The binder, a nanobody, covered a mixed surface on a DUF5069 domain-containing protein from Verrucomicrobiota. Hydrophobic helical side chains there lay beside glycine-rich loop backbone and several basic residues. All structures and outcomes below were computed, and none was tested experimentally.

Target sequence: MIPCNVAGPLGVLHLPRLWLKVSLESVGKLAAGYPGIGKGFDQIVIDALGLNADAIRAFVKEKHPTYAEFETWVQAQPGVKLDRANIYKLNSIVLGYHHSDEVRKNILAAAGYPDTGTVTGAAVELNALDDWASFHAAVLK

Starting binder: QVQLVESGGGLVQAGGSLRLSCAASGSTSIFEYEGWYRQAPGKQRELVAAIIVGVILKYADSVKGRFTLSRDNAKNTVYLQMNSLKPEDTAVYYCNVENDKEYWGQGTQVTVSS

The two are predicted to dock like this:
Amino acid sequence: MIPCNVAGPLGVLHLPRLWLKVSLESVGKLAAGYPGIGKGFDQIVIDALGLNADAIRAFVKEKHPTYAEFETWVQAQPGVKLDRANIYKLNSIVLGYHHSDEVRKNILAAAGYPDTGTVTGAAVELNALDDWASFHAAVLK
Amino acid sequence: QVQLVESGGGLVQAGGSLRLSCAASGSTSIFEYEGWYRQAPGKQRELVAAIIVGVILKYADSVKGRFTLSRDNAKNTVYLQMNSLKPEDTAVYYCNVENDKEYWGQGTQVTVSS
């Protein structure tokens, strides 16, 4: 899985993960209950860039684009908002989301990661650790 | 896996108040989206209120100023305070949360009598 705090050449955090999830949805590879476009960071990125979720699904389903083709398509969308100030603001939202200390402790415990007081509540890091632990439990264990 | 328990529904007279609770339990509960939806008989399920990535609050126009969404991080619980209730607020109210996976509660009935 691509984490939320990864950007492609366009510099938009989360955009690669959005592309991956919609691509998996388009080929029937998402598990039940996993939407290709969720209501959290997926929709925040779509709204901030002035994109349309249905158009993204349609394009990805029709063309099965590479990530590079996807970024090219994004840049061509009417009204897309790719100015540096907007991208900085969007990236700040992605990086700045923190889980509660209780959620942080629960994720560390479930992943078997020692809680020595140095691990932050940053959601992008905690969500990635949780994803990797879930992958190990589901695939390698 | 995540389990959601809604509570606080019931019968109330118009103008009254109710507070709905949605407690999340199970393994790790990491949510980018936490919200309430409602479905009246013969109607489609509609968004009532949501907290997105802990900072973005959304409310349906029909409930703005009357309903307040809040969160207690220590209890991992989301609350919907419903004031100045109207008969048209009568519905089954559903808690909805999402990380990469979407979860729904079983629903709690709210009935507002005139």

Both chains are numbered sequentially, without an antibody numbering scheme. Every mutation was made in the best binder so far, called the template, and the contact partners named are target residues.

## Trial 1

The binder received valine in place of Ile30 and tyrosine in place of Phe31, both in CDR1. Ile30 had packed against His99, Ile107 and Asn127, and the Phe31 backbone had hydrogen-bonded to Tyr97. The pair seemed unfavorable to predicted binding and was dropped. No reliable pose emerged to show which mutation was responsible.

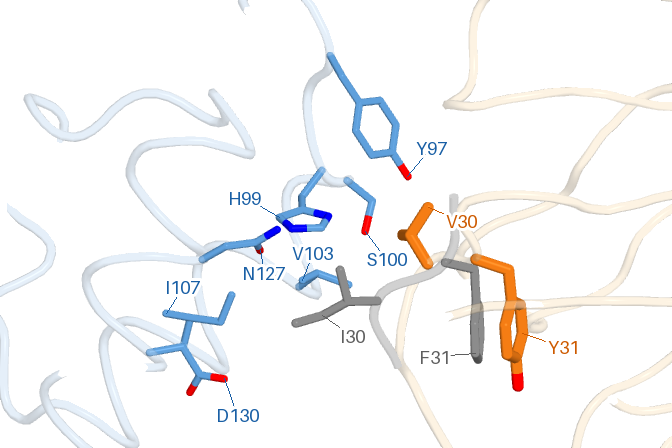
Valine in place of Ile30 and tyrosine in place of Phe31 (old side chains gray, new orange), with target Tyr97, His99 and Ile107 in blue. Throughout, dashed lines are the polar contacts of just the one model drawn; only those that persist from model to model count as bonds in the text.

## Trial 2

Phenylalanine went in place of Tyr33 (CDR1), which lay against Lys39, and arginine in place of Val55 (CDR2), which had no lasting contact. Together they made the predicted interaction stronger, and the variant became the template. Phe33 still met Lys39, suggesting that the hydroxyl was dispensable, while Arg55 only grazed Ser92 and Ile93. These contacts did not explain the gain.

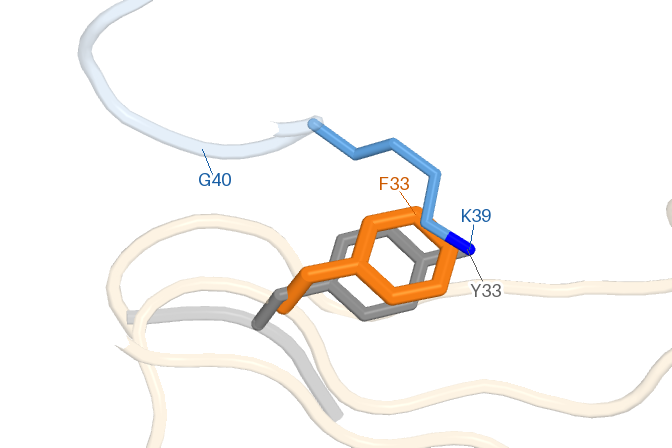
Phenylalanine in place of Tyr33, with target Lys39 and Gly40.

## Trial 3

Lysine was put in place of Ile52, a CDR2 residue resting on Gly40 and Ile44. Predicted binding was far worse than that of the template, which was retained. The variant could not be placed with confidence. Burying a charge on this nonpolar patch, near target Lys39, was probably costly.

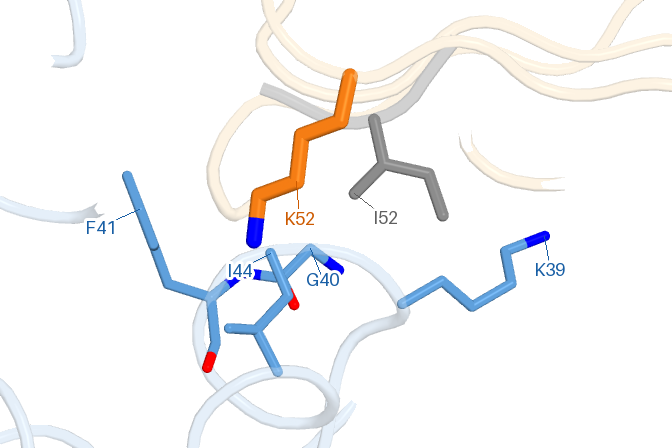
Lysine in place of Ile52, overlaid on the template's pose, with target Lys39, Gly40 and Ile44.

## Trial 4

Glycine went in place of both Ser29 (CDR1), which brushed His99, Val103 and Asn127, and Arg55, which brushed Ser92 and Ile93. The mutations appeared unfavorable to modelled binding and were not kept. Both glycines made only marginal contacts. Binder Ile30 gained packing, but binder Glu32 lost its packing on Phe41, as did Val53 on Ile44, perhaps because the loops became more flexible.

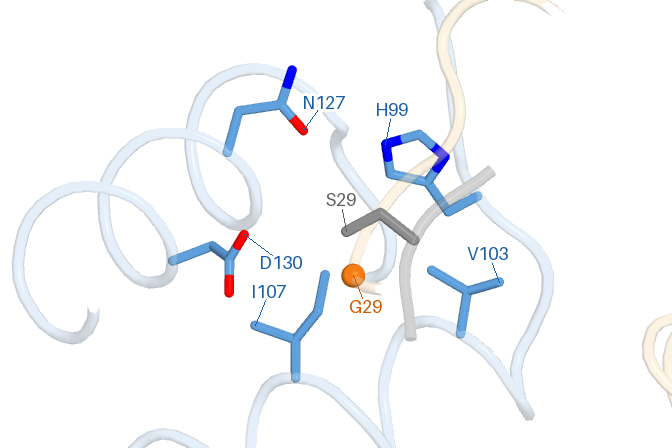
Glycine in place of Ser29, with target His99, Val103 and Asn127.

## Trial 5

Methionine was tried in place of Arg55, at the edge of the interface by Ser92 and Ile93. It made the predicted interaction neither stronger nor weaker, so arginine stayed. Met55 packed against Tyr97, and binder Ile30 gained contacts with Ile107 and Asp130. Apparently a positive charge was not essential here.

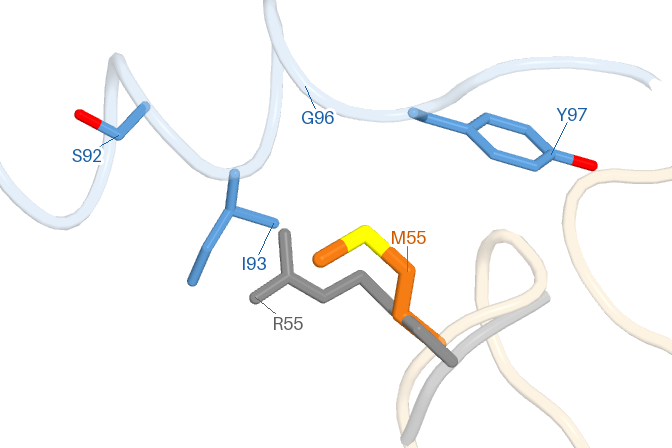
Methionine in place of Arg55, with target Ser92, Ile93 and Tyr97.

## Trial 6

The binder received serine in place of Ile30 and phenylalanine in place of Ile56 (CDR2). Ile30 had touched His99 and made a backbone hydrogen bond to Tyr97, while Ile56 had rested on Ile44. Predicted binding was better than the template's, and both mutations were carried forward. Ser30 hydrogen-bonded to His99, Phe56 reached Ile93 as well as Ile44, and binder Val53 gained contact with Gly40. Either the new polar bond or the wider hydrophobic cover could have helped.

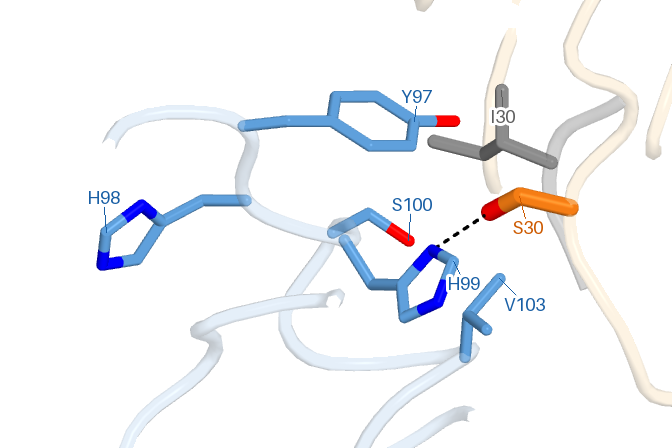
Serine in place of Ile30, with target Tyr97 and His99.

## Trial 7

Glutamate went in place of Val53 (CDR2) and serine in place of Glu102 (CDR3). Val53 had nestled against Gly40, Phe41, Ile44 and Tyr97, while Glu102 had formed a salt bridge with Lys39 and a backbone hydrogen bond with Gly33. The pair proved highly unfavorable to predicted binding and was discarded. No dependable pose remained. Charge in the hydrophobic patch and loss of the salt bridge were both plausible causes.

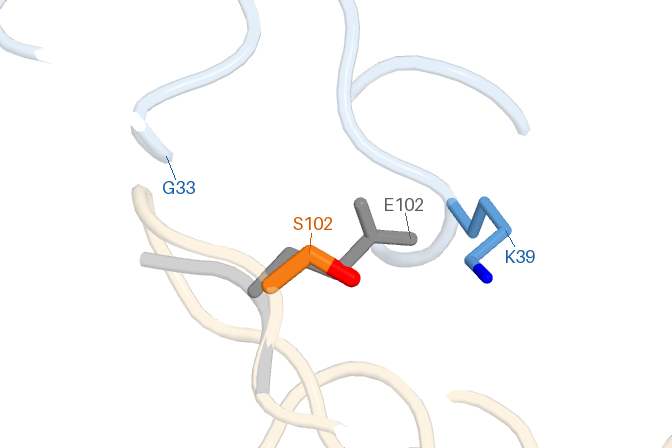
Serine in place of Glu102, overlaid on the template's pose, with target Gly33 and Lys39.

## Trial 8

Tyrosine was put in place of Val53, and alanine in place of Phe56. The old residues had together covered Gly40, Phe41, Ile44, Ile93 and Tyr97. The mutations made the modelled interaction much weaker, and the template stood. The binder shifted, leaving Tyr53 against only Tyr97 and Ala56 without a stable partner, and the hydrogen bonds to His99 and Phe41 disappeared. Tyrosine may have been too bulky, alanine too small, or both.

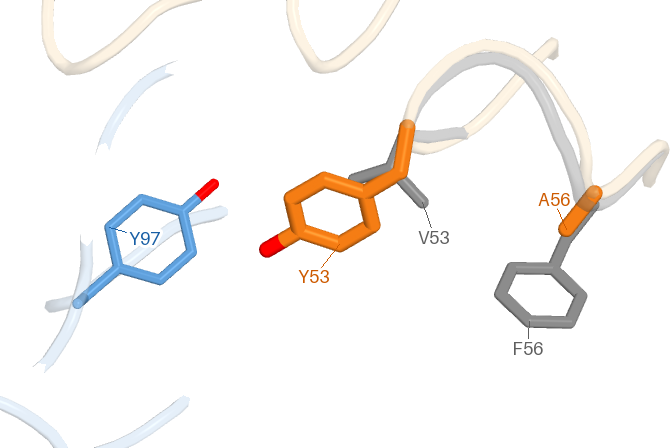
Tyrosine in place of Val53 and alanine in place of Phe56, with the template overlaid on the variant's pose and target Tyr97 shown.

## Trial 9

Histidine went in place of Asp100, a CDR3 residue that formed a salt bridge with Arg17 and leaned on Tyr34. Predicted binding was far poorer than the template's, so aspartate stayed. The variant had no trustworthy pose. A larger, mostly neutral ring presumably could not replace the carboxylate beside Arg17.

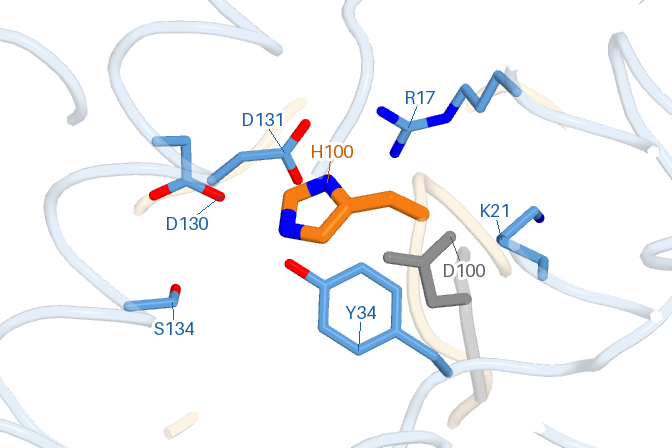
Histidine in place of Asp100, with target Arg17, Lys21 and Tyr34.

## Trial 10

The binder received valine in place of Glu32 (CDR1) and aspartate in place of Phe33. Glu32 had packed on Phe41 and hydrogen-bonded to its backbone, and Phe33 had lain against Lys39. The combination seemed very unfavorable to computed binding and was rejected. Although the pose was uncertain, valine could not have supplied that hydrogen bond, and aspartate lacked a ring to cover the lysine's aliphatic stem.

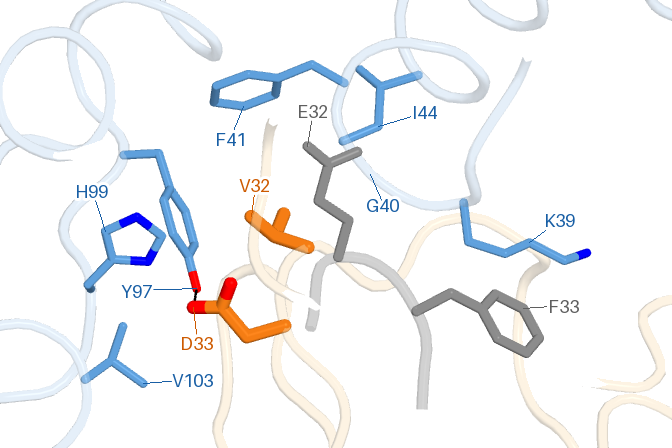
Valine in place of Glu32 and aspartate in place of Phe33, with target Lys39 and Phe41.

## Trial 11

Leucine went in place of Ile52, which packed on Ile44, and glycine in place of Arg55, which skimmed Ile93. They made the predicted interaction far weaker and were not adopted. No convincing pose was found. Side-chain shape may have mattered at position 52, but glycine at 55 had also appeared in an earlier losing pair.

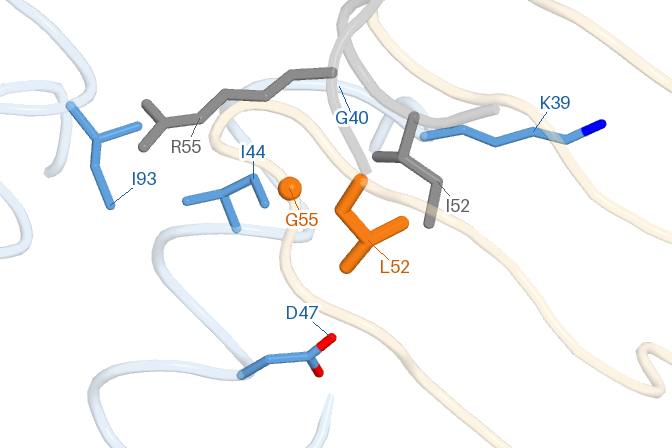
Leucine in place of Ile52 and glycine in place of Arg55, with target Ile44 and Ile93.

## Trial 12

Isoleucine was tried in place of Val53, which touched Gly40, Phe41, Ile44 and Tyr97. Predicted binding surpassed that of the template, and the mutation was carried forward. Ile53 kept all these partners except Gly40. Its extra carbon probably filled the hydrophobic patch more snugly while preserving valine's branched shape.

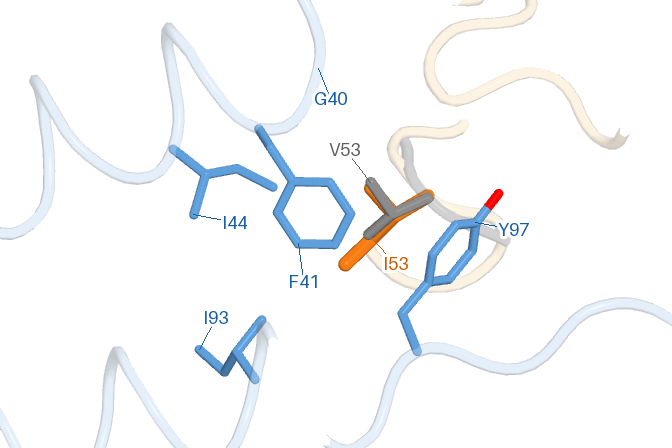
Isoleucine in place of Val53, with target Phe41, Ile44 and Tyr97.

## Trial 13

Proline went in place of Phe31, now only lightly touching Tyr97, and valine in place of Ile53, which lay on Phe41, Ile44 and Tyr97. The pair appeared strongly unfavorable to predicted binding, and the template was retained. Val53 kept the same partners and the Pro31 backbone hydrogen-bonded to Tyr97, but binder Asp100 sat near the like-charged Asp131. Returning to valine undid the preceding gain, and the size of the loss suggested an added cost from proline.

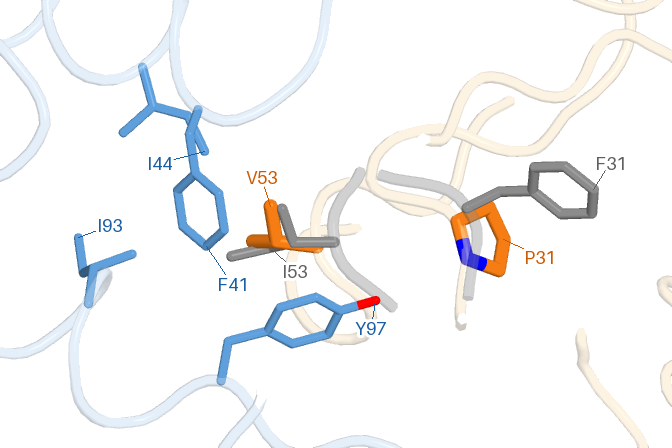
Proline in place of Phe31 and valine in place of Ile53, with target Phe41, Ile44 and Tyr97.

## Trial 14

Tyrosine was put in place of Glu98 (CDR3), which packed on Gly38 and Lys39 and hydrogen-bonded to the Lys39 backbone. It made the modelled interaction much weaker and was dropped. Tyr98 lay against Pro35 in a shifted pose that lacked the Arg17 salt bridge and the His99 hydrogen bond. The ring probably could not fit where glutamate had gripped the loop.

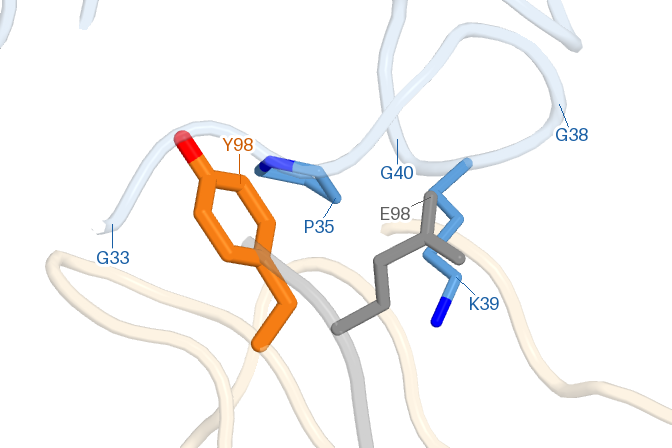
Tyrosine in place of Glu98, with target Pro35, Gly38 and Lys39.

## Trial 15

Leucine went in place of Phe33, which rested on Lys39, and glutamate in place of Asp100, the partner of Arg17 and Tyr34. Predicted binding was far worse than the template's, and neither mutation was kept. Both new residues preserved the old contacts, including the salt bridge, so the contacts left the loss unexplained.

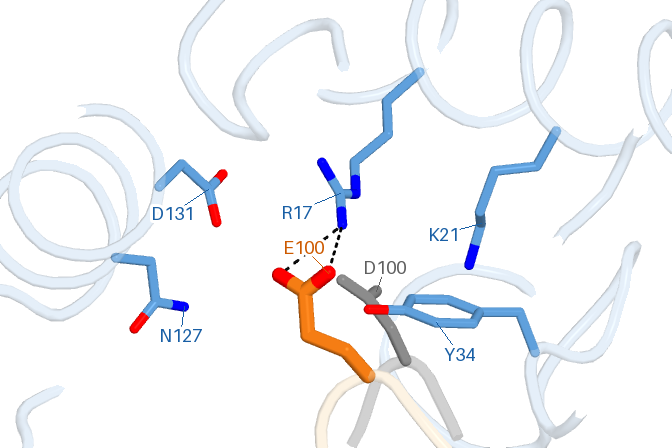
Glutamate in place of Asp100, with target Arg17, Lys21 and Tyr34.

## The resulting design

The best design came from trial 12 and carried the new residues Ser30, Phe33, Ile53, Arg55 and Phe56. Its interface was modelled confidently, and its predicted binding was far better than that of the starting binder.

Final sequence: QVQLVESGGGLVQAGGSLRLSCAASGSTSSFEFEGWYRQAPGKQRELVAAIIIGRFLKYADSVKGRFTLSRDNAKNTVYLQMNSLKPEDTAVYYCNVENDKEYWGQGTQVTVSS

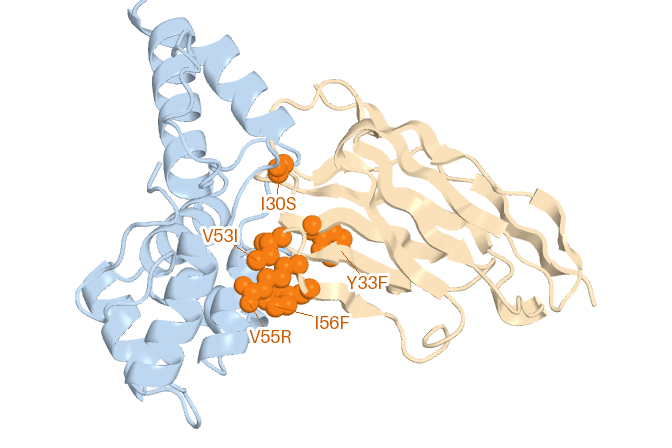
The final complex, with the target pale blue, the binder pale orange and the mutated side chains as orange spheres.

The predictions favored hydrophobic CDR2 side chains over the target's Phe41, Ile44, Ile93 and Tyr97: isoleucine at binder positions 52 and 53, and phenylalanine at 56. Position 55 tolerated arginine or methionine. In CDR1, the favored design used Ser30 and Glu32 to hydrogen-bond to target His99 and the Phe41 backbone.

Target Lys39 was the polar center, surrounded by the binder's Phe33, Tyr37, Asn96, Glu98 and Glu102, while binder Asp100 paired with target Arg17. The predictions favored keeping these acidic residues and the ring at 33, and disfavored lysine at 52, tyrosine at 98 and histidine at 100. Charge or bulk at 53, glycine at 55, proline at 31 and even glutamate at 100 also appeared best avoided, although each was tested only alongside another mutation.